# Fitting a minibinder to a sulfurtransferase

How does one small protein hold a greasy surface and a charged one at the same time? That was the problem posed by this site on a rhodanese-related sulfurtransferase from Photobacterium. Near its N-terminus, the target offered leucines and phenylalanines to be covered. Farther along, it offered arginines and serines, which are costly to bury without polar partners.

The target sequence: MKKTRSLTALLFAIFPAISFAKNVTPDEFWQIEKAQQPLIIDVRTPEEFNESHLANAINIPFDQITTIENYLNDKSKPILLYCRSGRRAELAENTLYTLGYKETFNGMSYQLLQTAKPKD

The starting binder, 73 residues long: PFNAGDYTEDELVEIFTREVRELLDGLKRKGIPMSQKEFFERLNAVIRNNPGVFTDKVATAMEKETEAWYAAQ

Computed backbone of the complex, before any changes:
């Protein structure tokens, strides 16, 4: 009989809380978008993107993020990333750092960003 | 220690989708506040710290279950 390990034990075994210094809140995400005219990258699958996505976002799946060099020559331009949970955006951020992109922000969750979008 | 090698990917989807729902239900029942952003941060740390357990398919299923749970609140 297979023995399963509880996710409850895994989540509560993380002590102290892990720092999330690269993550921005939905409010911070939209403040950066308004103030800095960043490139917005949706790092989800094309299927997720085609279903629904943030206005003005381009879709570059996280495992293809090296293709960013075809879209953006100025490596100092701010880049806002998002996915479903922040997981894929974190992986994309690590790759962007190795490519020399200086200013990336992990907006984490599409659902939370869309819900928090300011009215014009 | 959990051994993902004892399970197919579809079994892992079933296991961890149920575990997410049960965990979130338990936190709510005990009155422990947990925002969706905070839950995702903890979930992402678990995935990062357990290489080989969570394929993209398994992680995506857990993420979708989380989204559905918070939307129903």
């Amino acid at each position: 009989m297979k023995k399963t390990r509880s996710l409850t034990a895994l989540l509560f075994a993380i002590f102290p809380a892990i720092s999330f210094a690269k993550n921005v809140t939905p409010d911070e995400f939209w403040q950066i978008e308004k103030a800095q005219q960043p490139l917005i990258i949706d790092v989800r699958t094309p299927e997720e993107f085609n279903e629904s996505h943030l206005a003005n976002a381009i879709n570059i799946p996280f495992d293809q993020i090296t293709t960013i060099e075809n879209y953006l020559n100025d490596k100092s331009k701010p880049i806002l990333l998002y996915c479903r949970s922040g997981r894929r955006a974190e992986l994309a951020e690590n790759t962007l750092y190795t490519l020399g992109y200086k200013e990336t922000f992990n907006g984490m969750s599409y659902q939370l960003l869309q819900t928090a979008k300011p009215k014009d | 220690p959990f051994n993902a090698g004892d399970y197919t990917e579809d079994e892992l989807v079933e296991i961890f989708t149920r575990e997410v729902r049960e965990l979130l239900d338990g936190l709510k029942r005990k009155g422990i506040p947990m925002s969706q952003k905070e839950f995702f941060e903890r979930l992402n740390a678990v995935i990062r710290n357990n290489p080989g357990v969570f394929t993209d398919k398994v992680a995506t299923a857990m993420e979708k279950e989380t989204e559905a749970w918070y939307a129903a609140q």

Every structure and every effect on binding here came from computation, with nothing measured at the bench. A script chose the substitutions, and each mutant was built on and compared with the best design so far, which I'll call the reference.

## 1. L43G/D56T

Let's begin with the binder's L43, in helix 2, which grazed target L11, and its D56, in helix 3, which formed a salt bridge with target R87. With L43G/D56T, the binder was predicted to bind less tightly. No reliable pose emerged. Glycine may have loosened the helix, and threonine could not supply the lost charge.

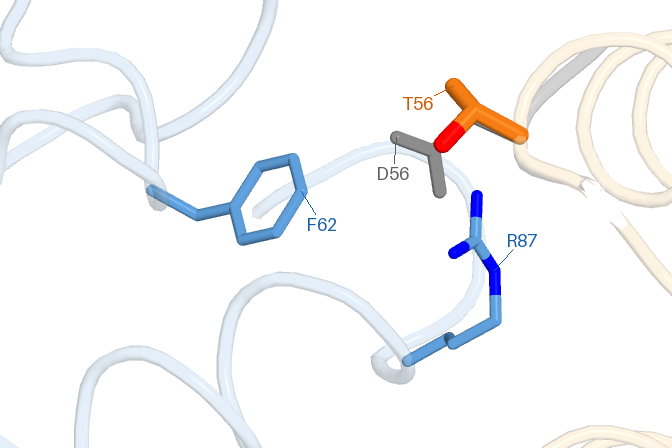
D56T laid onto the reference pose, with the old side chain gray, the new one orange, and target F62 and R87 blue. Only one of the repeated predictions is pictured each time, with dashes for its possible hydrogen bonds; some don't hold up in repeat predictions, and the text doesn't count them.

## 2. R42E/E67Y

In helix 2, R42 brushed target L11, while E67 in helix 3 paired with target R84 and lay against Q111. R42E/E67Y seemed to leave the computed affinity lower. The model could not place this mutant with confidence, so I can only suggest that losing the acid beside the arginine contributed.

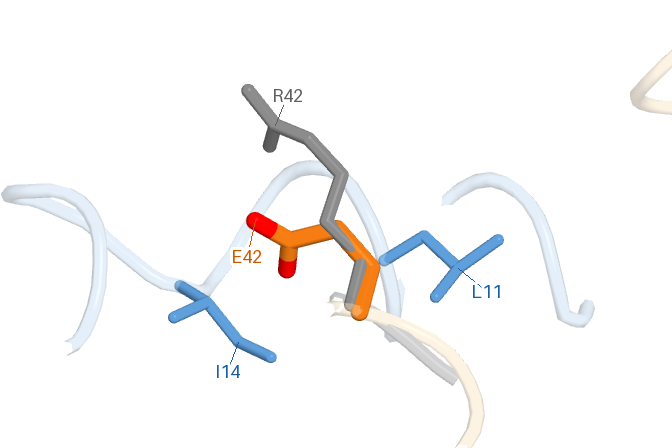
R42E superimposed on the reference pose, near target L11 and I14.

## 3. P1D/D6Y

These substitutions fell in the binder's opening loop, where P1 and D6 only skimmed target R5 and K2, respectively. Per the model, P1D/D6Y probably impaired recognition of the target. The pose became uncertain, and such marginal contacts don't explain why.

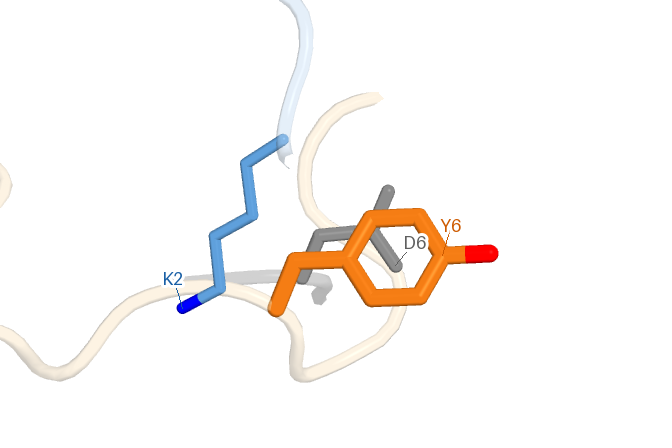
D6Y overlaid on the reference pose, beside target K2.

## 4. V46W/E63W

V46, in helix 2, rested on target L10 and L11. E63, in helix 3, touched target R84, hydrogen-bonded to S85 and paired with R87. With V46W/E63W, the modelled association seemed to deteriorate. No convincing complex formed. The tryptophans may have been too bulky, and one displaced a well-connected carboxylate.

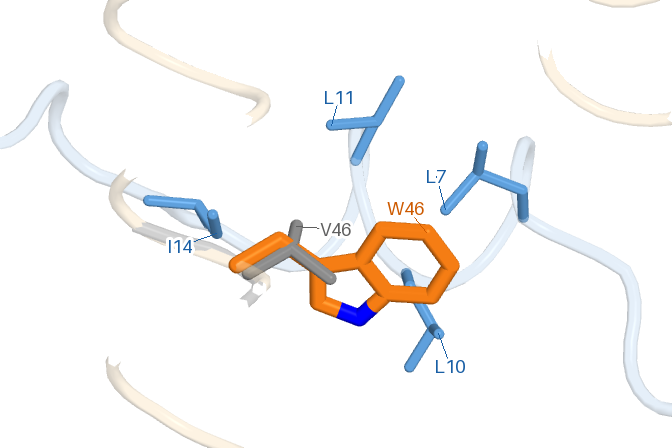
V46W laid onto the reference pose, among target L7, L10, L11 and I14.

## 5. N44D/T60Y

N44, in helix 2, hydrogen-bonded to the backbone and side chain of target S85 and leaned on R87. T60, in helix 3, scarcely reached target R84 and R87. By the model's reckoning, N44D/T60Y was a weaker binder than the reference. Its placement was unresolved. Aspartate lacks asparagine's hydrogen-bond donor, which may have mattered, though the added tyrosine could also have been responsible.

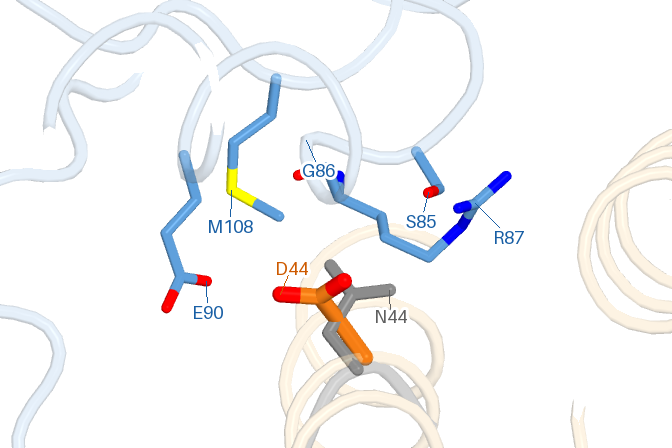
N44D set on the reference pose, near target S85, G86 and R87.

## 6. D56E/A59Y

Both of these helix 3 positions faced target R87, D56 through its salt bridge and A59 through close packing. For D56E/A59Y, the predicted change in binding was a decrease. There was no dependable pose to inspect. Since glutamate preserved the charge, crowding by the tyrosine was a plausible cause.

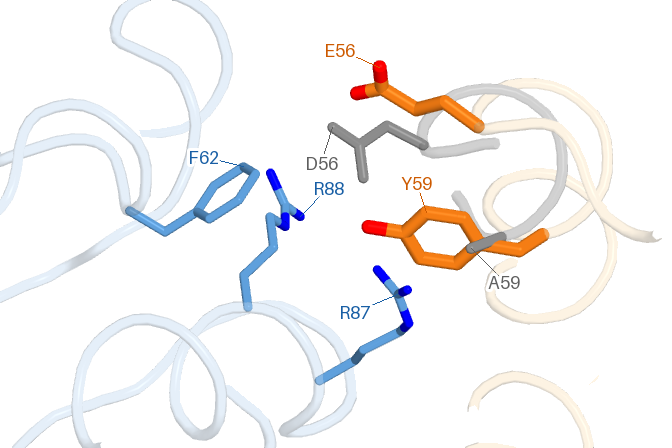
D56E/A59Y with target F62, R87 and R88.

## 7. F40N/A71Y

F40, in helix 2, lay across target S85 and S109, and A71, in helix 3, just reached target Q111. With F40N/A71Y, the binder appeared in the calculation to hold the target less tightly. It found no clear docking position, perhaps because asparagine could not fill the ring's space, though neither substitution was tried alone.

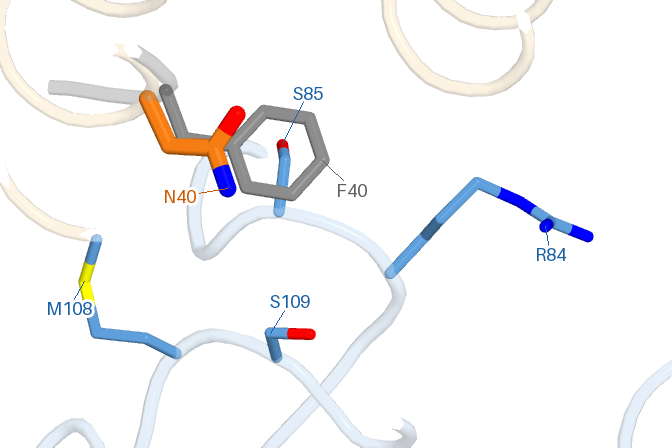
F40N with target R84, S85, M108 and S109.

## 8. F40Y

Now take that same ring on target S85 and S109, and add a hydroxyl. F40Y seemed to leave predicted affinity about where it was. The tyrosine kept those contacts and also reached target R84. Apparently either aromatic ring suited the position, and the reference stayed unchanged.

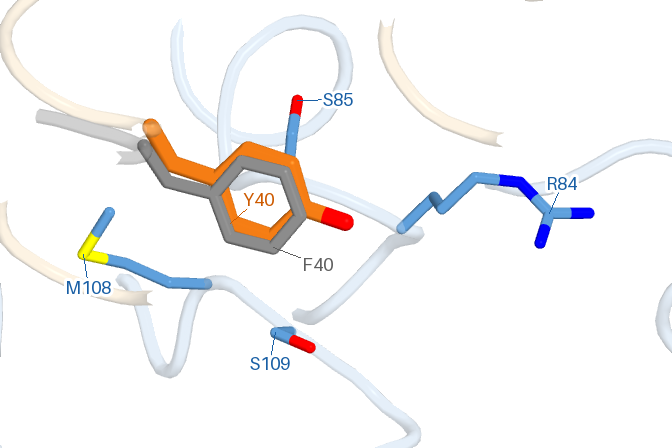
F40Y beside target R84, S85, M108 and S109.

## 9. Y7W/V46F

The binder's loop residue Y7 touched target K3, and V46 sat on target L10 and L11. Per the model, Y7W/V46F probably left recognition intact. F46 additionally reached target L7 and I14, and binder R42 met target F15. However, W7 had no lasting partner, and binder M62 left target L7. Gains and losses may have cancelled, and the pair was not kept.

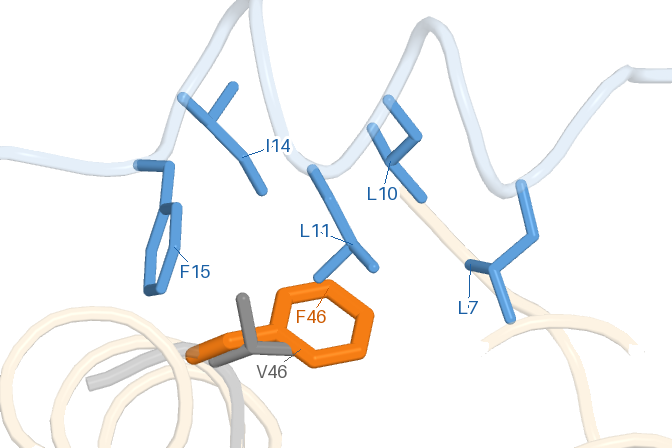
V46F among target L7, L10, L11, I14 and F15.

## 10. E41L

E41, in helix 2, hydrogen-bonded to target N23 and pressed against M108. With E41L, the computed association seemed to hold. Leucine retained only the methionine contact, while binder K37 and M62 slipped off target T25 and L7. The hydrogen bond was evidently worth little overall, and the starting design remained the reference.

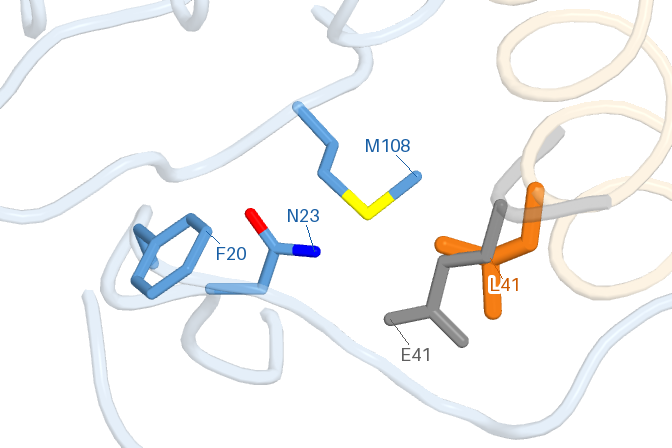
E41L with target F20, N23 and M108.

## 11. F40Y/D56E

Recall that F40 covered target S85 and S109, and D56 paired with target R87. By the model's reckoning, F40Y/D56E was a stronger binder, and it became the reference. Y40 added target R84, while E56 kept the salt bridge and reached target F62. Elsewhere, binder F16 met target L7 as binder M62 left it, and binder L23 lost target T8.

Because F40Y alone had been neutral, I infer that glutamate's extra reach helped, by itself or together with the tyrosine.

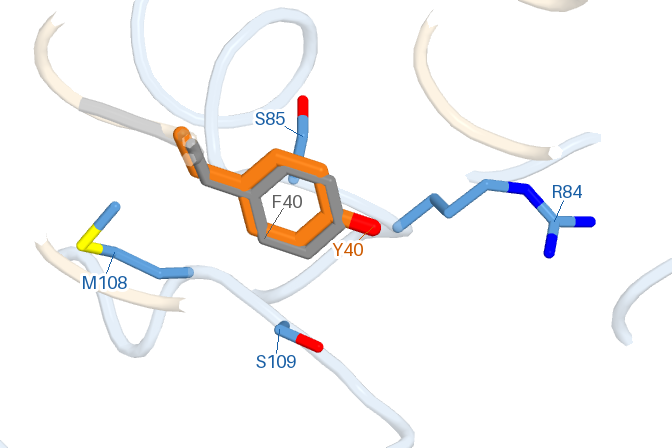
F40Y against target R84, S85, M108 and S109.

## 12. K37Y

K37, in helix 2, lay against target T25 and M108. For K37Y, the predicted change in binding was a large increase, and this mutant became the reference. The tyrosine kept those neighbours, spread onto target V24, P26 and L112, and hydrogen-bonded to the V24 backbone. Elsewhere, binder L23 and R48 gained packing, while E19 and E41 lost some.

Here we can credit a single substitution. A broad, rigid ring probably covered this largely nonpolar patch better than a flexible lysine, while still offering the backbone a polar partner.

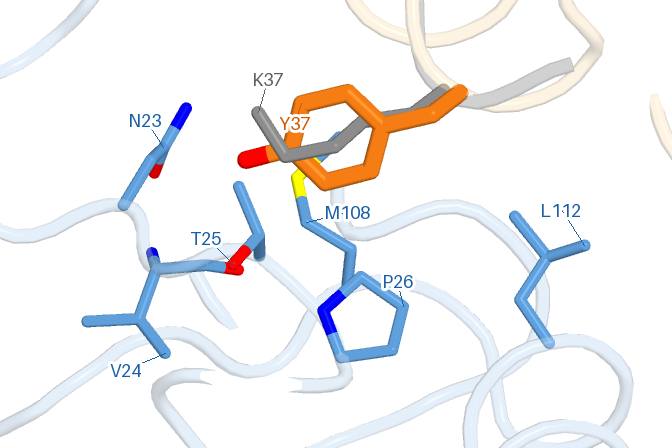
K37Y with target V24, T25, P26, M108 and L112.

## 13. E56W/K64E

In helix 3, E56 touched target F62 and paired with R87, while K64 sat against the like-charged target R84. With E56W/K64E, the binder was predicted to bind far less tightly. W56 contacted target F62, R87 and R88, but the salt bridge was gone. E64 touched target R84 without forming one, and binder T60 and E63 made new contacts with target R87. The added packing may not have repaid the lost charge pair, though K64E could share the blame.

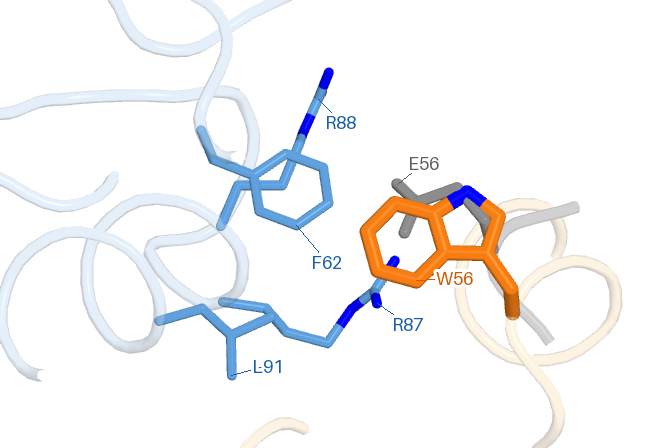
E56W among target F62, R87, R88 and L91.

## 14. E19L/Y37Q

E19, in helix 1, rested on target L7, and Y37 covered the patch around target V24. E19L/Y37Q seemed to leave the modelled affinity lower. L19 added target L11, while binder L23 lost target T8. Q37 kept the backbone hydrogen bond but packed only against target M108, suggesting that the bond was no substitute for the ring's coverage.

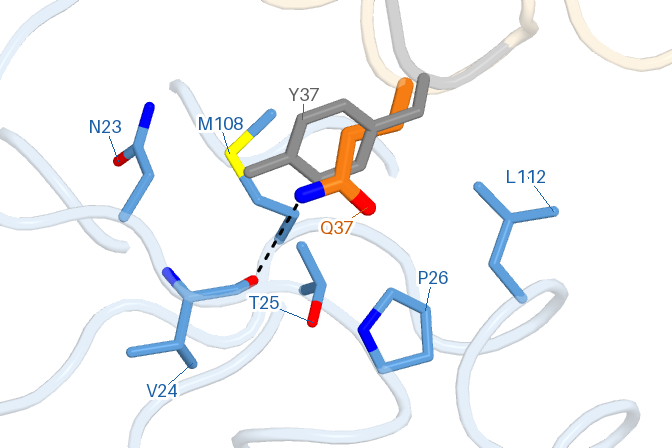
Y37Q with target V24, T25, P26, M108 and L112.

## 15. V46I/E67Y

In this reference, V46 touched target L11, and E67 paired with target R84 while contacting Q111. Per the model, V46I/E67Y probably impaired recognition severely. No trustworthy pose remained. Both mutants carrying E67Y had now lost ground, which cast suspicion on the missing salt bridge without isolating it.

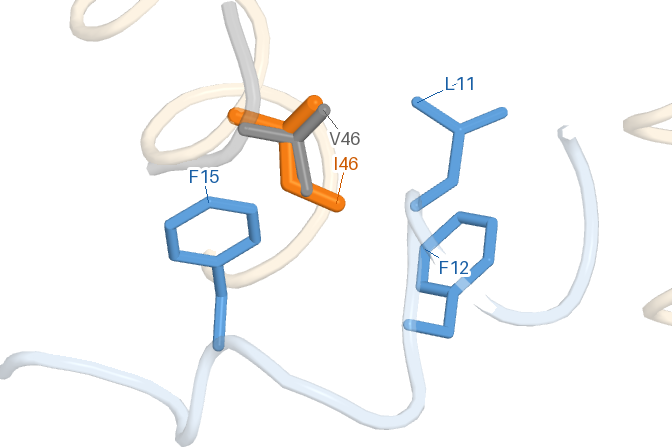
V46I laid onto the reference pose, near target L11, F12 and F15.

## 16. E41N/N44V

By now E41 only grazed target A17, N23 and M108, whereas N44 bonded to the backbone of target S85 and leaned on R87. With E41N/N44V, the predicted association deteriorated sharply. N41 hydrogen-bonded to target N23 and touched M108. V44 lay against target S85 and R87 without the backbone bond, and binder Y37 lost its bond to target V24. Leaving those backbone groups unpartnered was a likely cost.

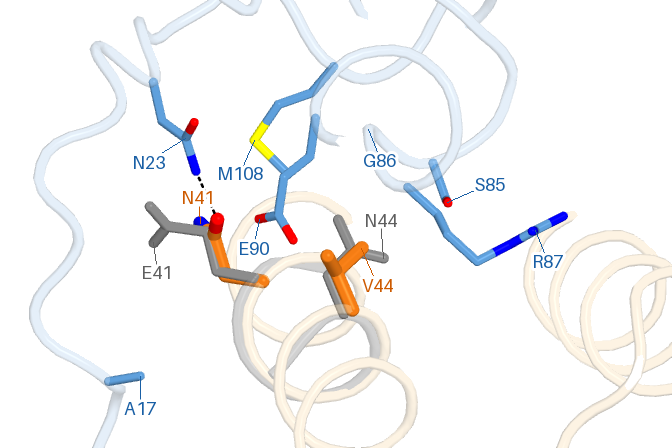
E41N/N44V with target N23, S85, R87 and M108.

## 17. F2R/L23A

F2, in the opening loop, had no persistent contact, and L23, in helix 1, lay on target T8 and F12. By the model's reckoning, F2R/L23A bound more strongly, and it became the reference. R2 likewise found no steady partner, and A23 kept only target T8. The contacts don't explain this gain, and neither substitution can claim it alone.

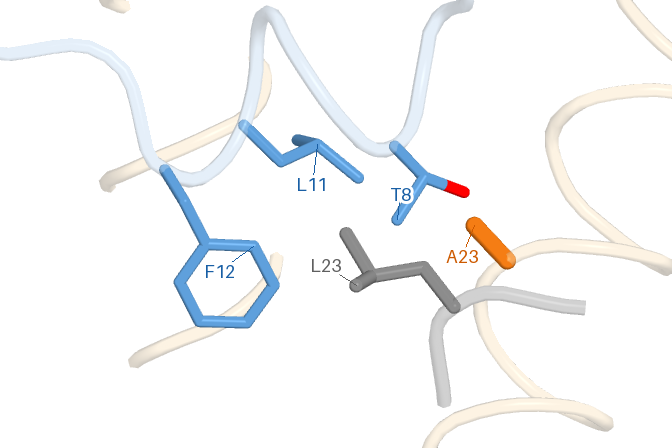
L23A beside target T8, L11 and F12.

## 18. N49E/E67D

N49, in helix 2, touched target F15, and E67 still engaged target R84 and Q111. For N49E/E67D, the computed change in binding was a decrease. Those contacts survived, salt bridge included, and the backbone of D67 added a hydrogen bond to target Q111. The contacts thus gave no clear reason, though placing a charge against phenylalanine or shortening the acid might have carried a cost.

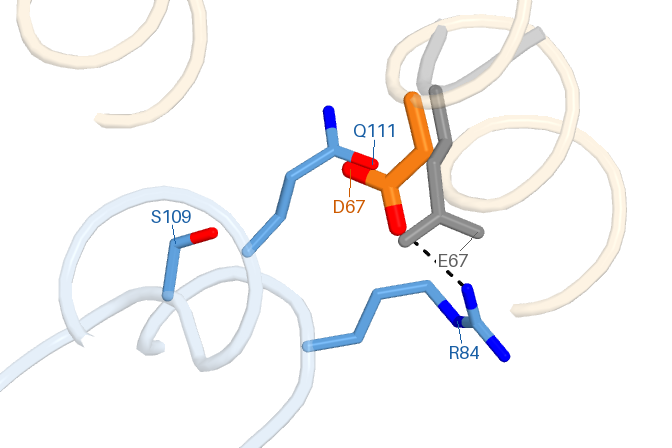
E67D with target R84, S109 and Q111.

## 19. Y37M/E63T

Y37 covered its patch and bonded to target V24, while E63 linked target R84, S85 and R87. With Y37M/E63T, the binder was expected to bind far less tightly. The model settled on no firm pose, plausibly because the ring and the carboxylate had been removed together.

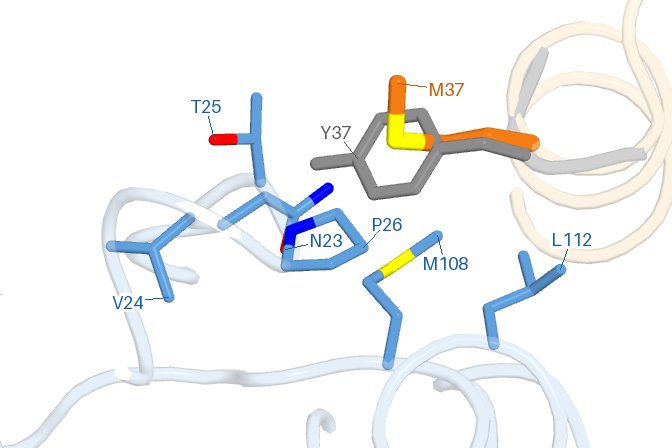
Y37M overlaid on the reference pose, near target V24, P26, M108 and L112.

## What the predictions favored

The best design was mutant 17, which carried F2R/L23A/K37Y/F40Y/D56E. It was predicted to bind far better than the starting design, with a confidently modelled interface.

Its sequence: PRNAGDYTEDELVEIFTREVREALDGLKRKGIPMSQYEFYERLNAVIRNNPGVFTEKVATAMEKETEAWYAAQ

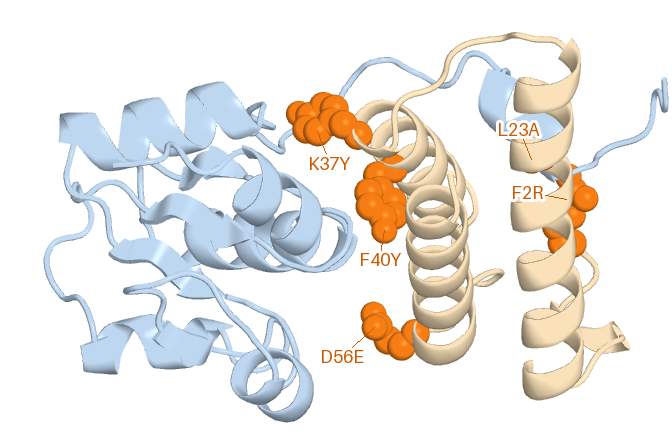
The final complex, with the target pale blue, the binder pale orange, and side chains that differ from the start as orange spheres.

So what did this target want? In the binder's helix 2, the predictions most clearly favored tyrosine at 37, covering target V24, T25, P26, M108 and L112 while bonding to the backbone. They also favored an aromatic ring at 40, over target S85 and S109, and asparagine at 44, to partner the S85 backbone.

In helix 3, they favored glutamates facing the arginines: E56 and E63 for target R87, and E67 for target R84. The target's greasy stretch from L7 to F15 was covered largely by nonpolar binder residues, including V20, A23, L27, F39, V46 and M62, and mutants that enlarged position 46 brought no predicted gain.

The warnings came from paired substitutions, so take them as inferences. The predictions argued against removing the binder's rings at 37 and 40, the amide at 44 or the acids at 56, 63 and 67, and against crowding position 59. Above all, they discouraged trading a salt bridge to these arginines, or a hydrogen bond to the target's backbone, for extra packing.